Editing a nanobody against a DUF7448 protein

The target is a DUF7448 domain-containing protein from Enterococcus, possibly just one domain of it.

Target sequence: MWKDYVSLKELKKDLIFKKIVEWSESELILEDGTKLEVVCSEYDCCAYAGGEFKNVKLDAVITDIKIFDKGKRGYNGDGHTSYAEVVVYHNRNEIAKAKCTANDGNGGYYYSVCALKVKDKLCVVTDA

Starting nanobody, numbered sequentially along its chain: EVQLVESGGGLVQAGGSLRLSCVASGISIRSQLMAWYRQPPGNERDWVATILAKRKDYADSVKGRFTVSRDNAKNTLYLQMNSLEPEDTATYYCWDNNDDIWGQGTLVTVSS

Computed backbone of the complex, before any changes:
Amino acid sequence: MWKDYVSLKELKKDLIFKKIVEWSESELILEDGTKLEVVCSEYDCCAYAGGEFKNVKLDAVITDIKIFDKGKRGYNGDGHTSYAEVVVYHNRNEIAKAKCTANDGNGGYYYSVCALKVKDKLCVVTDA
Amino acid sequence: EVQLVESGGGLVQAGGSLRLSCVASGISIRSQLMAWYRQPPGNERDWVATILAKRKDYADSVKGRFTVSRDNAKNTLYLQMNSLEPEDTATYYCWDNNDDIWGQGTLVTVSS
Repeated sequence: MWKDYVSLKELKKDLIFKKIVEWSESELILEDGTKLEVVCSEYDCCAYAGGEFKNVKLDAVITDIKIFDKGKRGYNGDGHTSYAEVVVYHNRNEIAKAKCTANDGNGGYYYSVCALKVKDKLCVVTDA
Repeated sequence: EVQLVESGGGLVQAGGSLRLSCVASGISIRSQLMAWYRQPPGNERDWVATILAKRKDYADSVKGRFTVSRDNAKNTLYLQMNSLEPEDTATYYCWDNNDDIWGQGTLVTVSS
């Protein structure tokens, strides 16, 4: 289980210098068929994690990916939600962004993990 | 720049307790897969414990005696070590999986 989690640097090796040719809310598809997915890699009970890509620039070549922490918010009884953004770059220009969340479910008793997935590799984006 | 700094090591009698700290800078540990490893004198580095979200896993040799935790406000990872044995003598390292960064280590010596 822990062996599937890799660093962002390791995950990027399968993505760098490839064009984005298709996309959906949960994934980018690259010119060689490689998929970059945003997934709920772990959860318990009623907790859930995930993310949504929007406004993806097709035919743009990936040169970098960064993950930005956007904090954690919550209420008594409703649990907490962690927020993050995954930003895909061509040089210094944003070519894709996914807004990602993870929550810890009712009462904050549970957990979830939002991760990037490429093939059999995972990289944590955010968790709760 | 991401940096991890361990502290809290020292000399302790068998059966004693220590709490190790790993202070992170340049990242928030809240959303990181973090781990403790140890390197006994003259041996390879061994996995001790891992934390991700509320999930914690331990090596069989430390289950029930060690607890990994974190304090997000202090950006600090902890390893509470109870019922220490001479075999626990090692340099303890914290590790950030996402950035593949190690701390410098803190030495724990458990005497008979």

All structures and binding changes described here are predictions from a computational model, not experimental observations.

The first round edits the binder's Asn97 to Ile. This CDR3 asparagine hydrogen bonds to the backbone of the target's Tyr5. The predicted verdict on the variant is an improved binder. Ile97 gives up the hydrogen bond and rests against the target's Val6, while the binder's Arg55 loses touch with the target's Met1. An exposed hydrogen bond competes with water, so a nonpolar contact with valine may be worth more. This variant becomes the reference, the best design so far, on which the next edits are made.

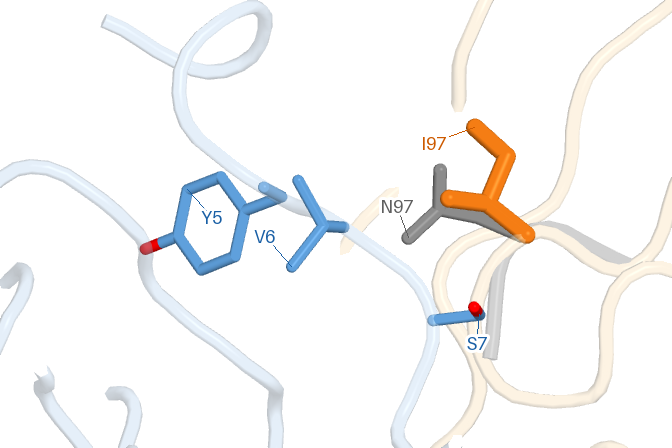
Asn97 to Ile beside the target's Tyr5, Val6 and Ser7, with the old side chain gray, the new one orange and target residues blue. The close-ups each come from a single predicted structure, whose polar contacts are dashed; the text counts only contacts that most of the models share.

Round two changes Lys56 to Ile and Asp57 to Arg, both in CDR2. Lys56 has no lasting partner, and Asp57 lies against the target's Trp2. The predicted effect on binding is positive. Arg57 keeps the Trp2 contact and reaches the target's Met1, hydrogen bonding to its backbone, while Ile56 only grazes Trp2. The binder's Trp47 also meets Met1, its Arg55 bonds to the target's Tyr111, and its Leu52 trades the target's Val124 for Glu42. Arginine's reach plausibly helps enclose the target's N-terminus, but the two edits share the credit. Both enter the reference.

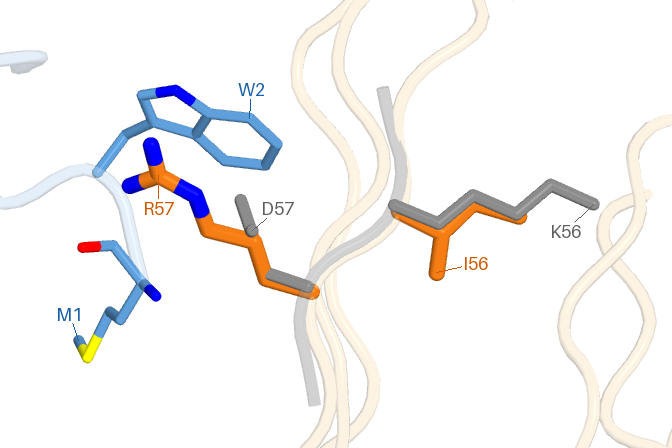
Asp57 to Arg and Lys56 to Ile, with the target's Met1 and Trp2.

Round three makes Ala53 to Gly and Arg57 to Asp. Ala53, in CDR2, sits against the target's Asp127, and Arg57 contacts its Met1 and Trp2. The variant shows essentially unchanged predicted binding. Gly53 hardly reaches Asp127, and Asp57 hydrogen bonds to Trp2 but leaves Met1. The binder's Ser31 gains a hydrogen bond to Asp127, and its two leucines at 33 and 52 rearrange their contacts. Gains and losses may cancel, and arginine at 57 appears dispensable in this combination. The reference stays as it is.

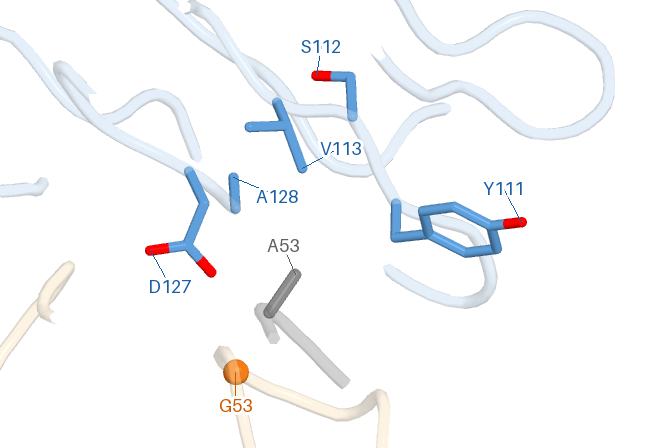
Ala53 to Gly, with the target's Tyr111, Val113 and Asp127.

Round four edits Lys54 to Trp. This CDR2 lysine forms a salt bridge with the target's Asp104 and hydrogen bonds to the backbone of its Gly108 and Tyr110. The tryptophan form is predicted to grip the target less tightly. Trp54 leans on the target's Tyr111 but makes none of those polar bonds. The site seems built for a charged amino group on a flexible arm, which a ring cannot replace. The edit is dropped.

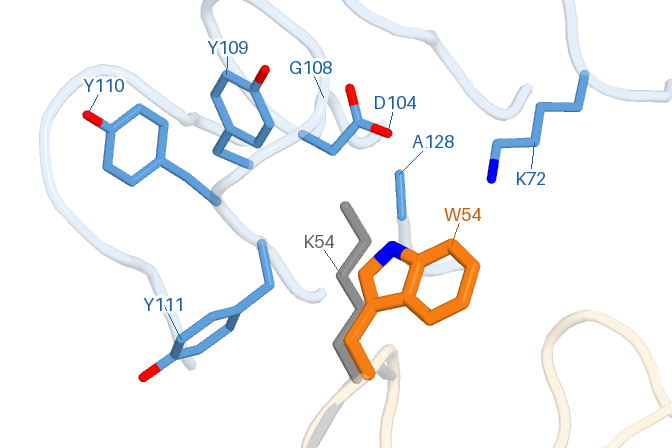
Lys54 to Trp, with the target's Asp104, Gly108, Tyr110 and Tyr111.

Round five pairs Ser31 to Glu with Ile51 to Phe. Ser31, in CDR1, touches and hydrogen bonds to the target's Thr126, while Ile51, in CDR2, only brushes its Trp2. We'd expect binding to be much weaker than the reference's. Neither new side chain finds a lasting partner, and the binder's Arg30 loses its salt bridge to the target's Asp69. Glutamate may be unwelcome near the target's acidic residues, or phenylalanine may distort CDR2, and this round cannot separate the two. Neither is kept.

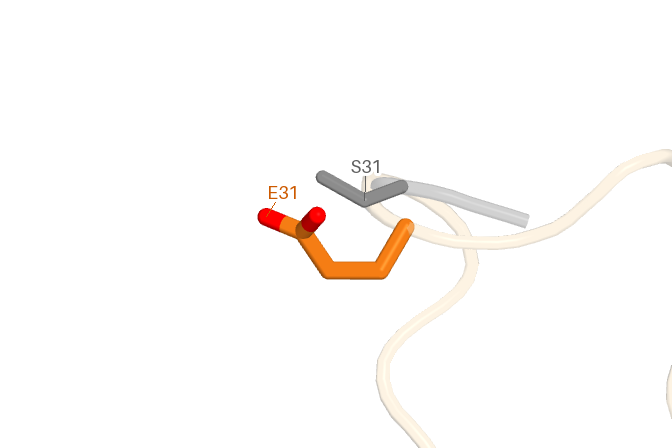
Ser31 to Glu, with the old binder laid onto the new pose and no target residue close enough to draw.

Round six edits Leu33 to Ile in CDR1, where the leucine rests on the target's Tyr5. The predicted strength of binding persists at about the same level. Ile33 keeps Tyr5 and adds the target's Val124. The two side chains are equal in size and similarly nonpolar, so the site probably accepts either, and an added contact need not bring a gain. The reference keeps leucine.

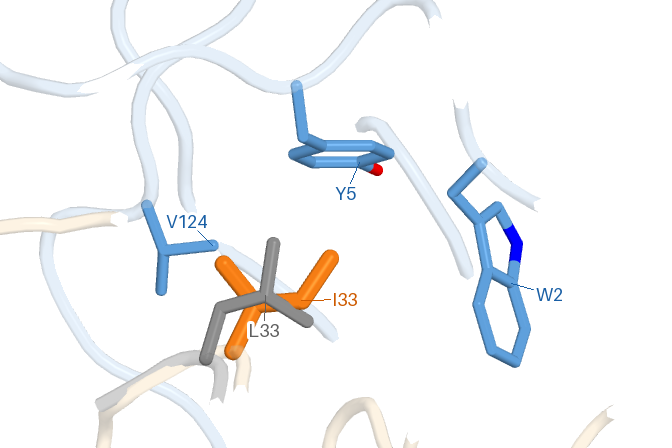
Leu33 to Ile, with the target's Trp2, Tyr5 and Val124.

Round seven makes Thr50 to Ile and Arg57 to Met. Both CDR2 residues lie against the target's Trp2, and Arg57 also holds its Met1. The predicted verdict is a severely impaired binder. Both new side chains still touch Trp2, but the binder's Leu52 and Arg55 lose it, and both position 57 and the binder's Trp47 let go of Met1. Adding nonpolar groups around the tryptophan seems to disturb its seating, though either edit could be responsible. Both are discarded.

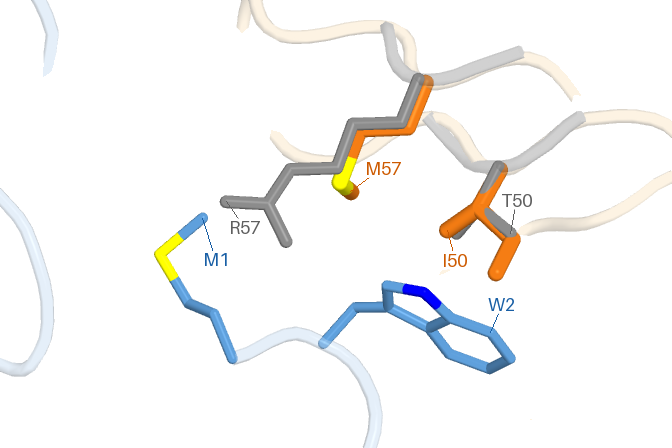
Arg57 to Met and Thr50 to Ile, with the target's Met1 and Trp2.

Round eight edits Thr50 to Tyr, replacing a small neighbour of the target's Trp2. The predicted effect on binding is strongly negative. Tyr50 still contacts Trp2, but the binder's Trp47 loses the target's Met1, and its Leu52 shifts from the target's Glu42 to Val124. The likely reading is that the space beside Trp2 fits threonine closely, and a large ring pushes the partners out of register. Thr50 stays.

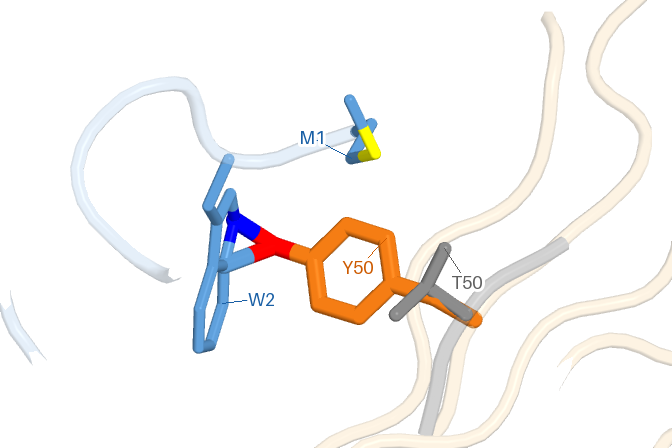
Thr50 to Tyr, with the target's Met1 and Trp2.

Round nine edits Arg57 to Thr, removing the side chain that spans the target's Met1 and Trp2. The variant shows far poorer predicted binding. Thr57 touches and hydrogen bonds to Trp2 but does not reach Met1, and the binder's Arg55 loses its bond to the target's Tyr111. Lost reach may contribute, yet the short Asp57 is tolerated alongside Gly53 in round three, so the contacts do not fully explain so large a drop. Arg57 stays.

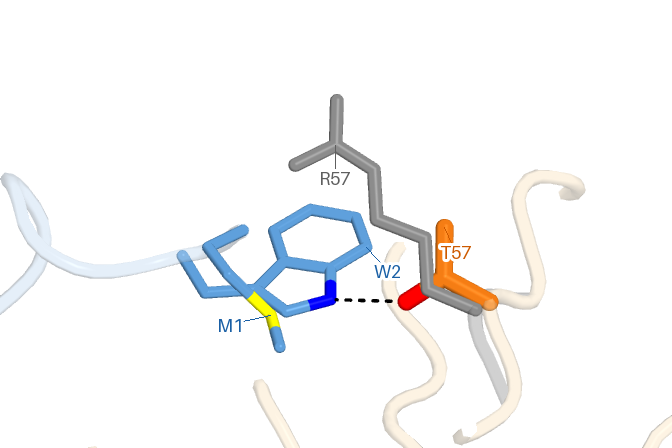
Arg57 to Thr, with the target's Met1 and Trp2.

Round ten combines Leu33 to Phe with Arg57 to Leu. Leu33 touches the target's Tyr5, and Arg57 its Met1 and Trp2. This form is predicted to grip the target far less tightly. The model cannot place the binder reliably, so there are no new contacts to read. Phenylalanine may crowd the Tyr5 site, and leucine lacks arginine's length and hydrogen bond donors, but both explanations are conjecture. The pair is dropped.

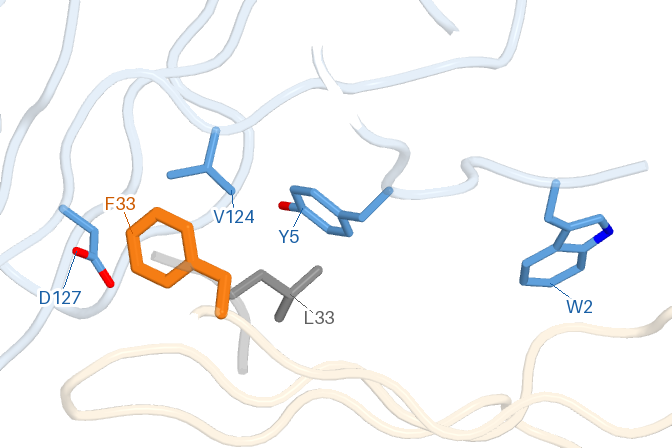
Leu33 to Phe, with the target's Trp2, Tyr5, Val124 and Asp127.

Round eleven makes Ser31 to Asp and Asp100 to Ser. Ser31 hydrogen bonds to the target's Thr126, and Asp100, in CDR3, just skims its Ser7. We'd expect binding to be far weaker than the reference's. No dependable arrangement of the complex emerges. As in round five, an acid is placed at 31, where the target's Asp69 and Asp127 could repel it, but again a second edit clouds the inference. The reference is unchanged.

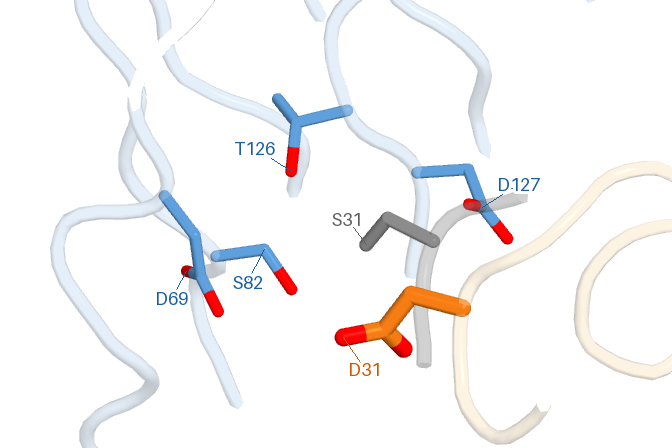
Ser31 to Asp, with the target's Asp69, Ser82, Thr126 and Asp127.

Round twelve edits Ile97 to Pro. In the current reference, the isoleucine lies lightly along the target's Tyr5, Val6 and Ser7. The predicted strength of binding shrinks sharply, and the binder's position becomes uncertain. Proline restricts the backbone and removes its amide hydrogen. This may misshape CDR3 right beside the binder's Asn98, which bonds to the backbone of the target's Leu8 and Val124. Ile97 is retained.

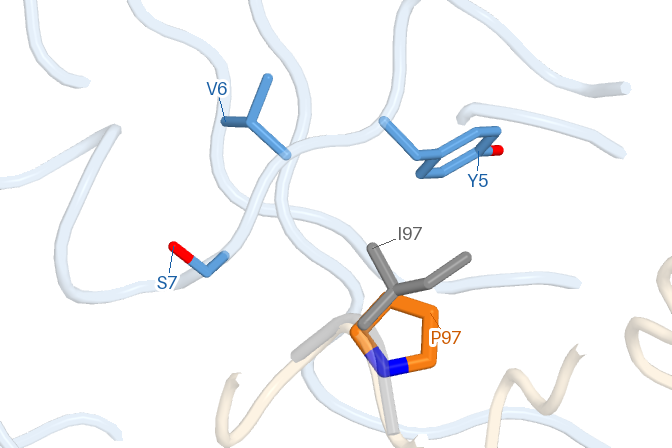
Ile97 to Pro, with the target's Tyr5, Val6 and Ser7.

Round thirteen makes Asp100 to Ser alone, at a position in only faint contact with the target's Ser7. The predicted verdict is an impaired binder. Ser100 makes the same faint contact, so the interface does not explain the loss. The edit is dropped. Its cost is smaller than that of the pair in round eleven, which suggests that Asp31 does additional harm there.

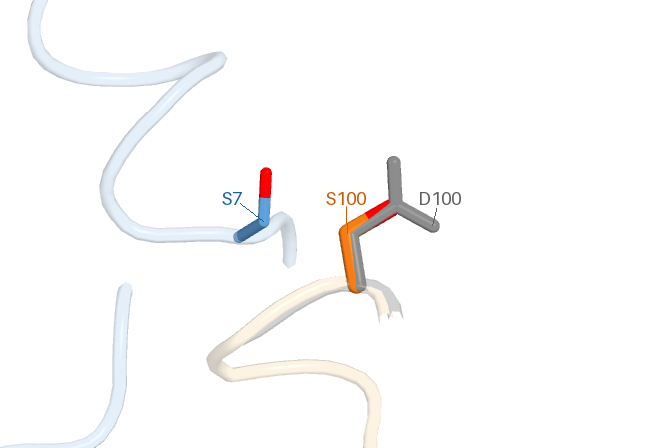
Asp100 to Ser, with the target's Ser7.

Round fourteen changes Thr50 to Pro and Ile56 to Tyr. Thr50 sits against the target's Trp2, which Ile56 only grazes. The predicted effect on binding is strongly negative. The model finds no convincing way to seat this binder. Proline could disrupt the strand leading into CDR2, although the bulk of Tyr56 may also matter. Neither edit goes forward.

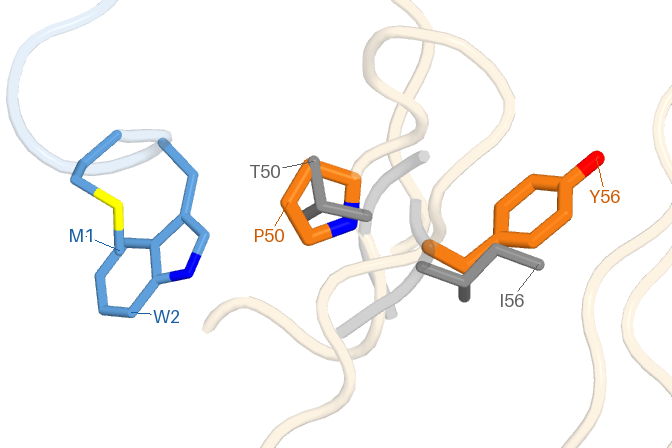
Thr50 to Pro and Ile56 to Tyr, with the target's Met1 and Trp2.

Round fifteen makes Gln32 to His and Leu33 to Ile, both in CDR1. Gln32 has no regular contact with the target, and Leu33 rests on its Tyr5. The variant shows better predicted binding. Ile33 now touches the target's Trp2, Tyr5 and Val124, while His32 remains without a partner. Since Ile33 alone is neutral in round six, the gain appears to need His32, by itself or in combination, perhaps through the shape of the loop. Both edits enter the reference.

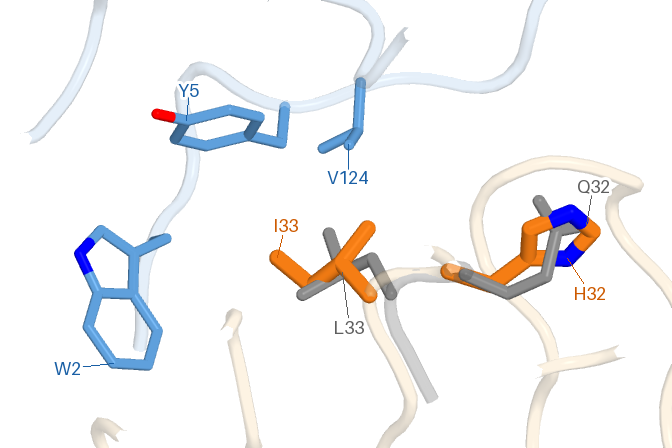
Leu33 to Ile and Gln32 to His, with the target's Trp2, Tyr5 and Val124.

Round sixteen pairs Arg30 to Leu with Leu52 to Phe. Arg30, in CDR1, forms a salt bridge with the target's Asp69, and Leu52 nestles among its Trp2, Tyr5, Glu42 and Val113. This form is predicted to grip the target much less tightly. No trustworthy model of the complex results. Leucine cannot make the salt bridge and phenylalanine may overfill a snug site, so either could be the cause. Both are discarded.

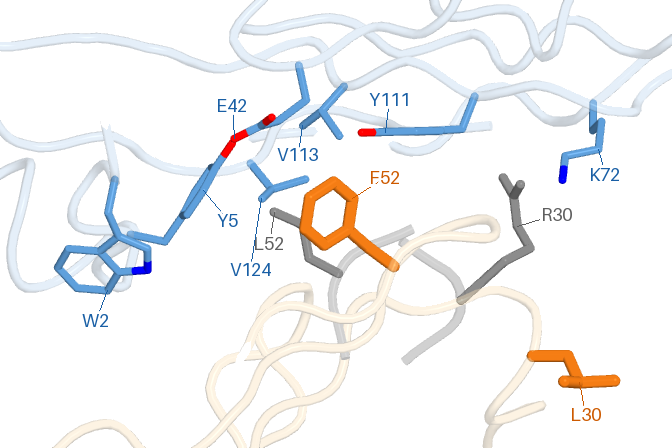
Leu52 to Phe and Arg30 to Leu, with the target's Trp2, Tyr5, Glu42, Lys72 and Val113.

Round seventeen makes Leu52 to Trp and Asn98 to Arg. Leu52 fills the site just described, and Asn98, in CDR3, bonds to the backbone of the target's Leu8 and Val124. We'd expect binding to be much weaker than the reference's. Trp52 hydrogen bonds to the target's Glu42 but leaves its Val113. Arg98 keeps the old bonds and also reaches the target's Ile67, Cys123 and Val125. However, the binder's Trp47 and Arg55 lose the target's Met1 and Trp2, respectively. The larger side chains may win their contacts at the expense of the overall fit. Neither is kept.

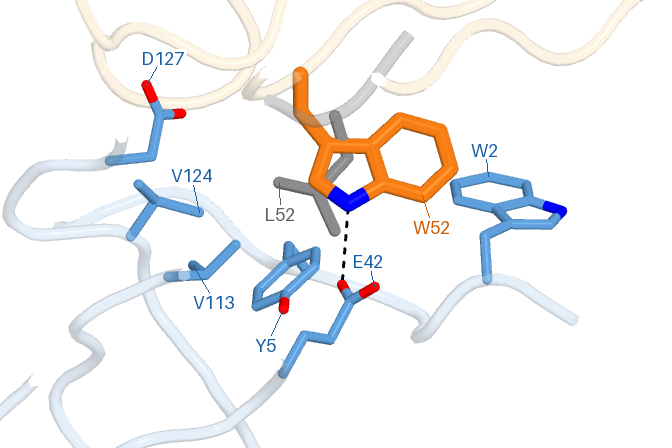
Leu52 to Trp, with the target's Trp2, Tyr5, Glu42 and Val113.

Round eighteen makes Ile33 to Val and Arg57 to Asn. Ile33 touches the target's Trp2, Tyr5 and Val124, and in this reference Arg57 lies against Trp2 only. The predicted strength of binding shrinks. Val33 retains just Tyr5, while Asn57 touches and hydrogen bonds to Trp2. Further along CDR2, Ala53 loses its backbone bond to the target's Asp127, and Lys54 its salt bridge to the target's Asp104. The shorter side chains may let the binder shift, though their separate roles are unknown. The reference stands.

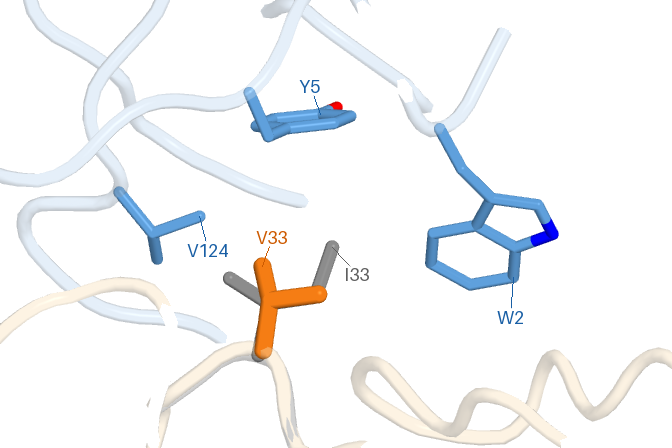
Ile33 to Val, with the target's Trp2, Tyr5 and Val124.

Round nineteen combines Leu52 to Trp with Ala53 to Asn. Leu52 contacts the target's Trp2, Tyr5, Glu42 and Val113, and Ala53 touches its Asp127 and makes a backbone hydrogen bond to it. The predicted verdict is a severely impaired binder. Trp52 keeps the leucine's partners and adds the target's Val124 and a bond to Asp127, but Asn53 hardly meets Asp127. The binder's Lys54 loses the target's Asp104 and Tyr111, and its Ser31 no longer rests on the target's Thr126. Extra bulk probably displaces CDR2. This fits the other aromatic edits at 52, though none is tested alone. The pair is dropped.

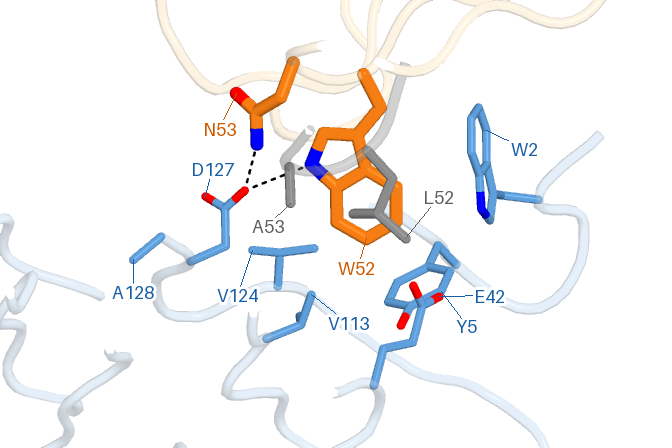
Leu52 to Trp and Ala53 to Asn, with the target's Trp2, Tyr5, Glu42, Val113, Val124 and Asp127.

The best design overall is the reference from round fifteen, carrying Gln32 to His, Leu33 to Ile, Lys56 to Ile, Asp57 to Arg and Asn97 to Ile. It is predicted to bind far better than the starting nanobody, with a confidently modelled interface.

Final sequence: EVQLVESGGGLVQAGGSLRLSCVASGISIRSHIMAWYRQPPGNERDWVATILAKRIRYADSVKGRFTVSRDNAKNTLYLQMNSLEPEDTATYYCWDINDDIWGQGTLVTVSS

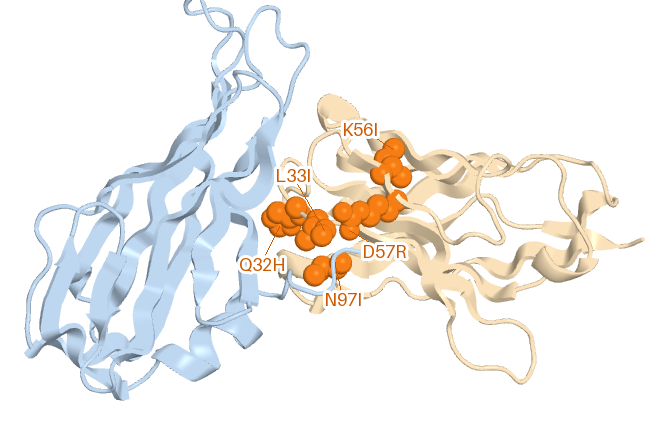
The whole final complex, with the target pale blue, the binder pale orange and the side chains that differ from the start as orange spheres.

The predictions favor a binder that fits closely around the target's N-terminal residues, especially Trp2 and Tyr5. On the binder, that means a small threonine at 50, medium aliphatic side chains at 33 and 52, and isoleucine at 97 against the target's Val6, with framework Trp47 meeting the target's Met1. Arginine is the best-supported choice at 57, although aspartate is tolerated together with Gly53. His32 and Ile56 belong to favored pairs of edits, and Asp100 is preferred to serine, all without substantial target contact.

Around this core, the predictions favor keeping the binder's polar anchors: Lys54 for the target's Asp104 and nearby backbone, Arg30 for its Asp69, Arg55 for its Tyr111, and Asn98 for the backbone of its Leu8 and Val124. Of these, only Lys54 is tested alone. The binder's positions 31 and 53 appear to suit small side chains beside the target's Thr126 and Asp127. The predictions disfavor tyrosine at 50, tryptophan at 54, threonine at 57 and proline at 97. On the weaker evidence of paired edits, they also argue against aromatic rings at 33 and 52, acids at 31, and isoleucine or proline at 50.